# Mutating a minibinder against a metal-sulfur cluster biosynthetic enzyme

Target, a metal-sulfur cluster biosynthetic enzyme: MVTKEDVMEVLKKCYDPEIPINIVDLRLVYDVDVEGDQANIKMTLTTPGCPMAAMILDNIKQKVESIDGIKKAEIELVWDPPWTPDRISKNAKND

Starting binder, 82 residues: SLPERLVRLLRRYLRYLQRAYRRLRRGEASPADKDEYRRAANEIIAILRRIWPYLSPRGFRVYRRVERMIIMVVLEILRQEQ

The site consists mostly of target loops. Binder helix 2 faces target T46 to G49 and P82 to D86. Binder helix 3 also lies along the first of these stretches, and reaches target E18 to I21, L26, P85, I88 and S89. Nothing here is measured by experiment: both the structures and the effects on binding are computational predictions.

Each variant makes one mutation in the working design, the best binder so far, and only predicted improvements are carried forward. Residues belong to the binder unless identified as the target's.

1. Problem: In which direction does E67F push predicted binding? Solution: Downward. E67, on helix 3, hydrogen-bonds to target T46 and T47, including the backbone of the latter. With phenylalanine there, the binder cannot be placed reliably on the target. The ring cannot make those hydrogen bonds, which probably accounts for the loss.

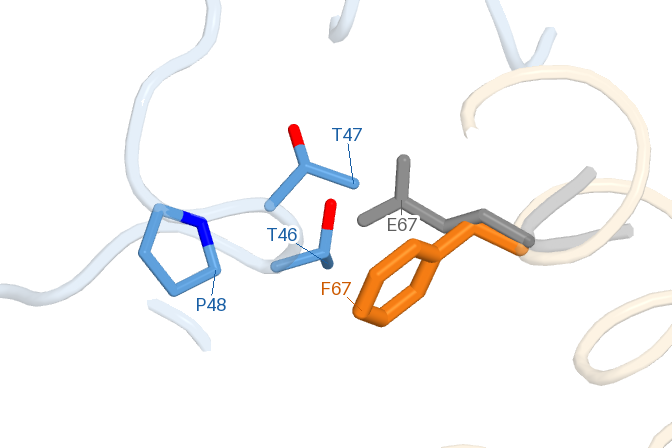
E67F beside target T46, T47 and P48, with the old side chain gray, the new one orange and target residues blue. In every panel, a dashed line is a polar contact in that particular model; a bond that most other predictions lack is treated as absent in the text.

2. Problem: A colleague thinks R38K binds more poorly than the working design. Do the predictions agree? Solution: No, predicted binding is comparable. R38, on helix 2, only grazes target S89, and lysine makes no lasting contact. The positive charge is preserved, and there seems to be little interaction to lose.

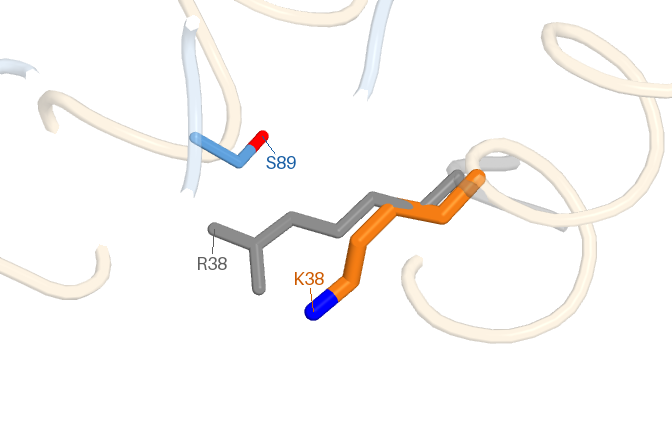
R38K shown with target S89.

3. Problem: Would you expect R49L to bind more tightly or more loosely than the working design? Solution: More loosely, by prediction. From helix 2, R49 hydrogen-bonds to the backbone of target T46 and W83 and rests against target P48 and P82. Leucine leaves the binding arrangement uncertain, presumably because it has no polar tip to link those two loops.

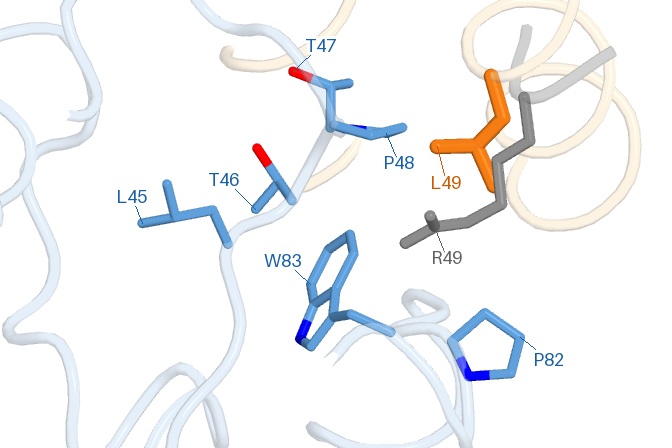
R49L among target L45, T46, T47, P48, P82 and W83.

4. Problem: Which way does R64K move computed binding? Solution: It stays about level. R64, on helix 3, lies against target C50, whereas lysine forms a salt bridge with target E18. One contact may offset the other, and a salt bridge often gains little because both charges must shed water to form it.

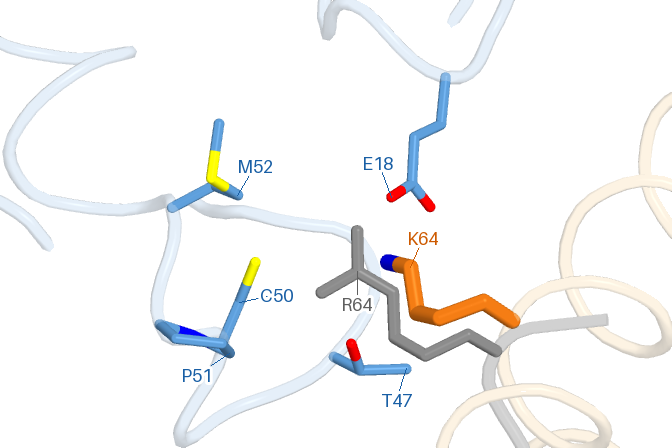
R64K with target E18, T47, C50, P51 and M52.

5. Problem: Is it true that E67M binds more poorly than the working design? Solution: Yes, according to the prediction. Methionine is flexible and close to glutamate in length, but lacks the carboxylate that bonds to target T46 and T47. No dependable bound structure emerges, which suggests that reach alone is insufficient here.

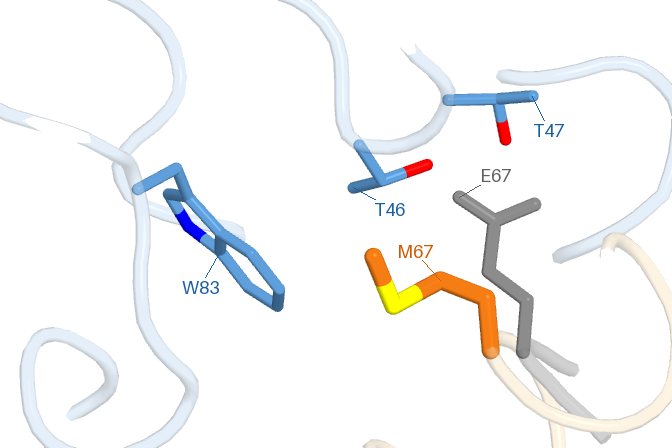
E67M near target T46, T47 and W83.

6. Problem: Can you tell whether I70F tightens or loosens binding? Solution: It is predicted to loosen it. I70, on helix 3, sits against target P85, while the phenylalanine variant has no trustworthy placement. Both side chains are hydrophobic, so the larger, rigid ring may simply fit the space poorly.

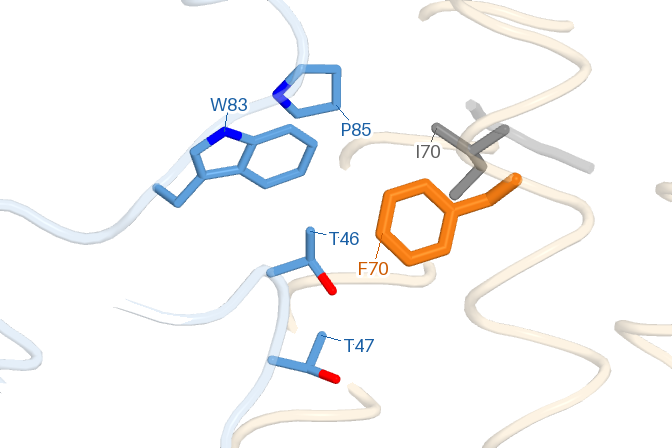
I70F with target T46, T47, W83 and P85.

7. Problem: In which direction does V7E shift predicted binding? Solution: Neither; it stays about the same. Position 7 is on helix 1, where neither valine nor glutamate keeps in touch with the target. The added charge is probably too far from the site to matter.

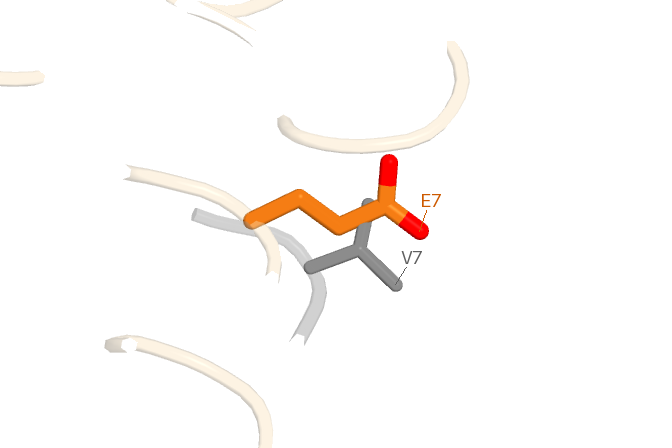
V7E, with no target residue near enough to be drawn.

8. Problem: A colleague expects R49Q to weaken binding. Is that so? Solution: No, it is predicted to bind more strongly. Glutamine keeps the hydrogen bonds to the backbone of target T46 and W83, and its packing moves from target P48 and P82 to target T47 and P48. Unlike leucine, its amide can satisfy backbone groups, perhaps without the cost of burying arginine's charge. R49Q joins the working design.

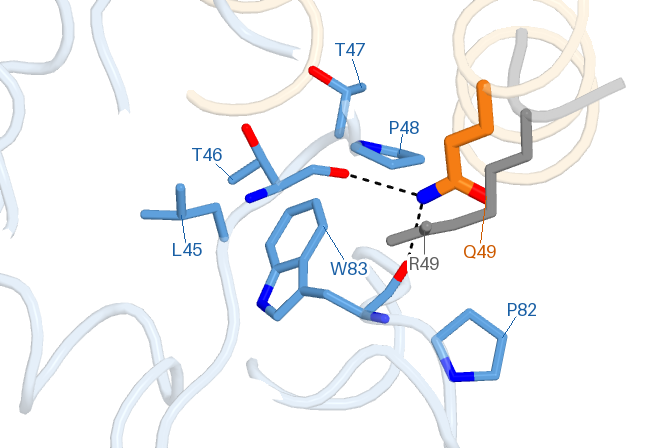
R49Q among target L45, T46, T47, P48, P82 and W83.

9. Problem: Does F60M bind more tightly or more loosely than the working design? Solution: Neither; modelled binding is about equal. Phenylalanine and methionine both meet target P51 from helix 3. This contact apparently works with either nonpolar side chain and does not require an aromatic ring.

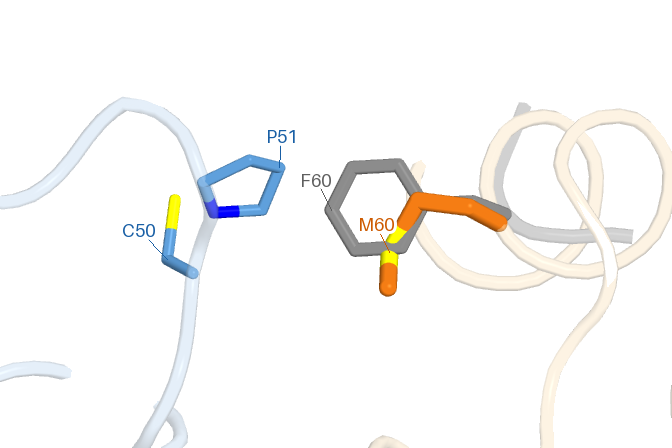
F60M beside target C50 and P51.

10. Problem: Where does E67H take predicted binding? Solution: Downward. Glutamate hydrogen-bonds to target T46 and T47, whereas histidine gives no reliable picture of the complex. Histidine can form hydrogen bonds, but its ring probably cannot reproduce the reach and paired acceptor oxygens of a carboxylate.

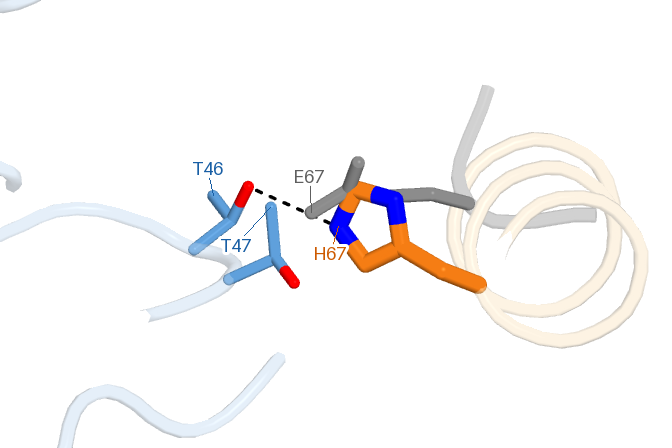
E67H beside target T46 and T47.

11. Problem: Is R68K a poorer binder than the working design, as a colleague suspects? Solution: No, the two are comparable in the prediction. In the working design, R68 on helix 3 only brushes target E18 and P20, and lysine brushes just the former. Such marginal contacts seem to tolerate an exchange of positive side chains.

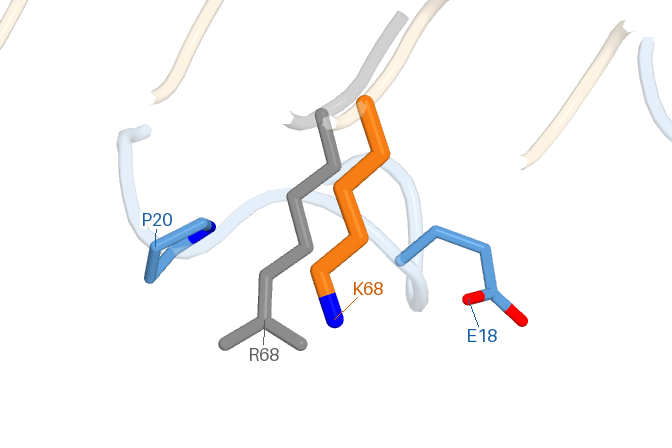
R68K near target E18 and P20.

12. Problem: Would you say L78F holds the target more tightly or more loosely? Solution: More loosely, as computed. L78, late in helix 3, nestles against target I88 and S89, and phenylalanine keeps only the serine contact. V74 now touches target P85 and L75 touches target I88, but these additions apparently do not make up for leucine's fit.

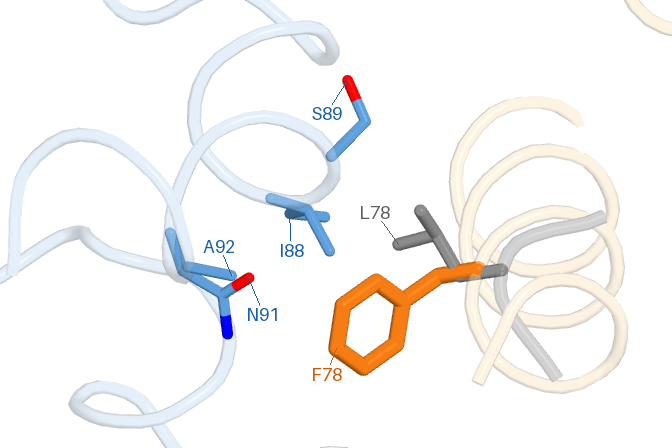
L78F with target I88, S89, N91 and A92.

13. Problem: In which direction does Y63L push predicted binding? Solution: Upward, by a large margin. Y63, on helix 3, both touches and hydrogen-bonds to target T47. Leucine keeps only the packing, while W52 gains contact with target T47 and F60 with target C50. The smaller side chain may let this loop settle more snugly against the binder, outweighing the lost hydrogen bond. Y63L is carried forward with R49Q.

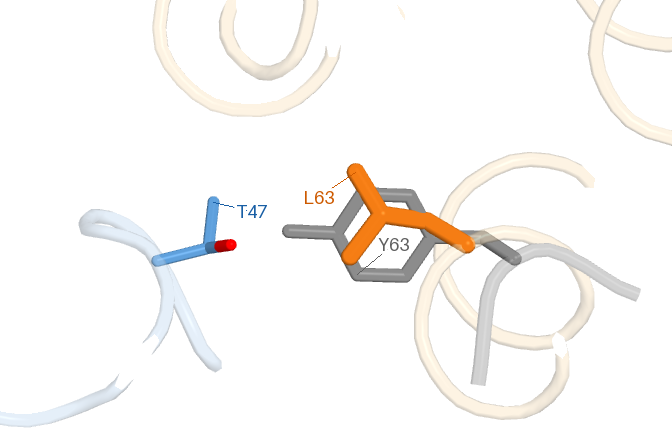
Y63L beside target T47.

14. Problem: A colleague believes E67Q binds less well than the working design. Do you agree? Solution: Yes, the prediction supports your colleague. Glutamine still hydrogen-bonds to target T46 and T47 but loses the bond to the latter's backbone. Since the shape hardly changes, the likely explanation is that this site prefers glutamate's charge and two accepting oxygens.

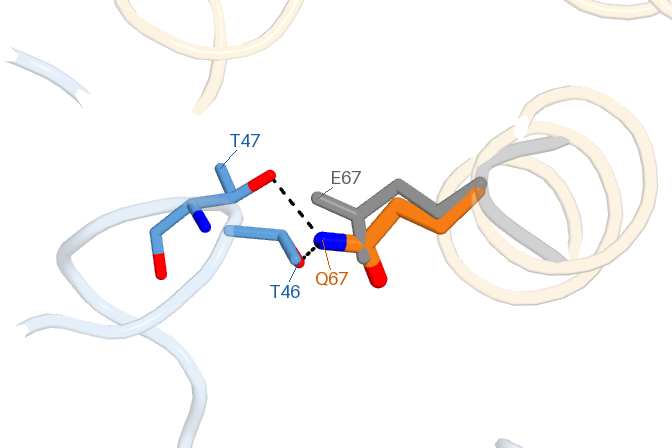
E67Q beside target T46 and T47.

15. Problem: Can you tell whether N42L makes binding tighter or looser? Solution: Looser, by prediction. N42, on helix 2, lies against target P85 and D86 and hydrogen-bonds to that aspartate. Leucine preserves the packing but loses the bond, and R64 gains one to target T46. Leaving a charged group beside a nonpolar partner plausibly costs more than the new bond returns.

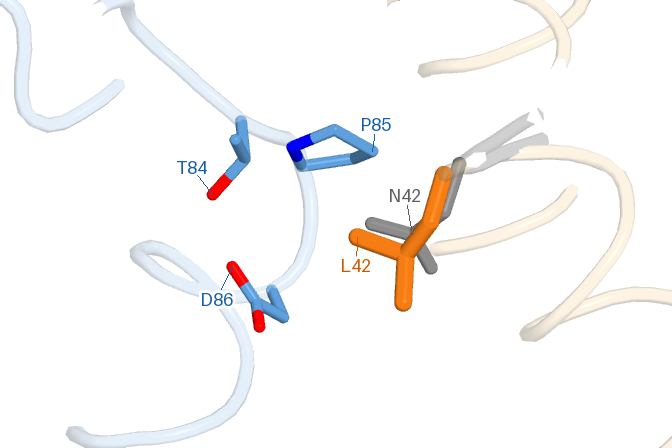
N42L with target T84, P85 and D86.

16. Problem: Which way does L78W move modelled binding? Solution: Downward. Tryptophan trades leucine's contacts with target I88 and S89 for one with target A92, while L75 picks up target I88. As with phenylalanine, the ring seems too bulky to sit where leucine does.

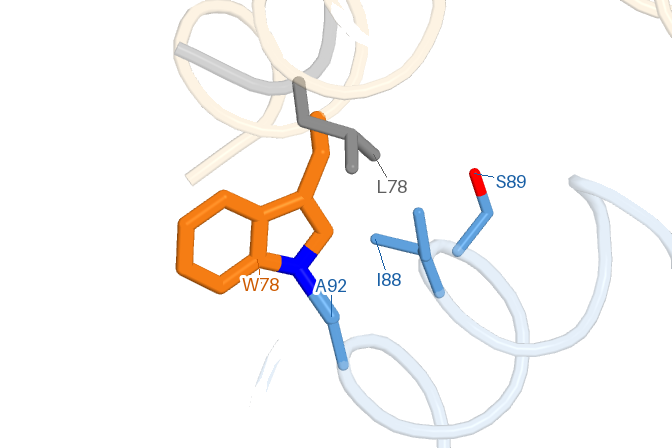
L78W near target I88, S89 and A92.

17. Problem: Is it true that L75V binds more poorly than the working design? Solution: No, its predicted binding is stronger. On helix 3, valine keeps leucine's contact with target I21 and adds target A92, and Q82 gains a hydrogen bond to the backbone of target K90. Meanwhile R68 loses its bond to the backbone of target E18 and its contact with target P20, and L78 parts from target S89. The shorter side chain may let the end of the helix seat better. L75V enters the working design.

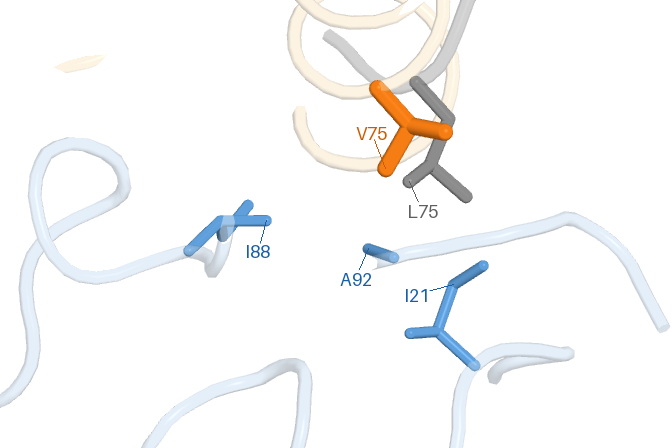
L75V with target I21, I88 and A92.

18. Problem: Would you expect I71Y to bind more tightly or more loosely than the working design? Solution: Far more loosely, in the prediction. I71, on helix 3, fills a hydrophobic patch formed by target I19, L26, W83 and I88. Tyrosine exchanges target W83 for target I21. Although R64 gains a hydrogen bond to target T46, E67 loses its bond to the backbone of target T47, and V75 loses target I21 and A92. The large, polar-tipped ring probably wedges neighbouring contacts apart.

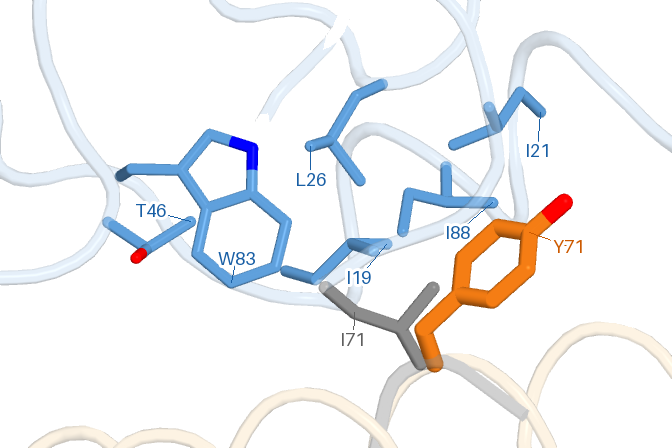
I71Y among target I19, I21, L26, T46, W83 and I88.

The best design combines R49Q, Y63L and L75V. It is predicted to bind far better than the start, and its interface is modelled with confidence.

Final binder: SLPERLVRLLRRYLRYLQRAYRRLRRGEASPADKDEYRRAANEIIAILQRIWPYLSPRGFRVLRRVERMIIMVVVEILRQEQ

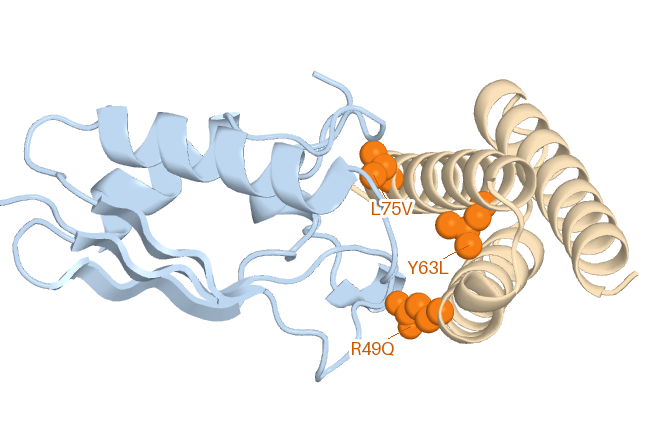
The whole final complex, with the target pale blue, the binder pale orange and side chains that differ from the start as orange spheres.

What does this target want from a binder? Around target T46 and T47, the predictions favor precise polar partners. Glutamate at 67 outperforms phenylalanine, methionine, histidine and even glutamine. Glutamine at 49 links the backbone of target T46 and W83, and does better than arginine or leucine. Nearby, compact leucine at 63 is strongly preferred to tyrosine, with W52 and F60 covering the same loop. Opposite target D86, position 42 appears to need a hydrogen-bond donor such as asparagine.

Along the rest of helix 3, the predictions favor modest aliphatic side chains: isoleucine at 70 against target P85, isoleucine at 71 in the hydrophobic patch, valine at 75 between target I21 and A92, and leucine at 78 against target I88. The mutations tried at 7, 38, 60, 64 and 68 make little computed difference. For the best predicted binding, avoid aromatic rings at 70, 78 and especially 71, and avoid replacing the hydrogen-bonding groups at 42, 49 and 67 with nonpolar ones.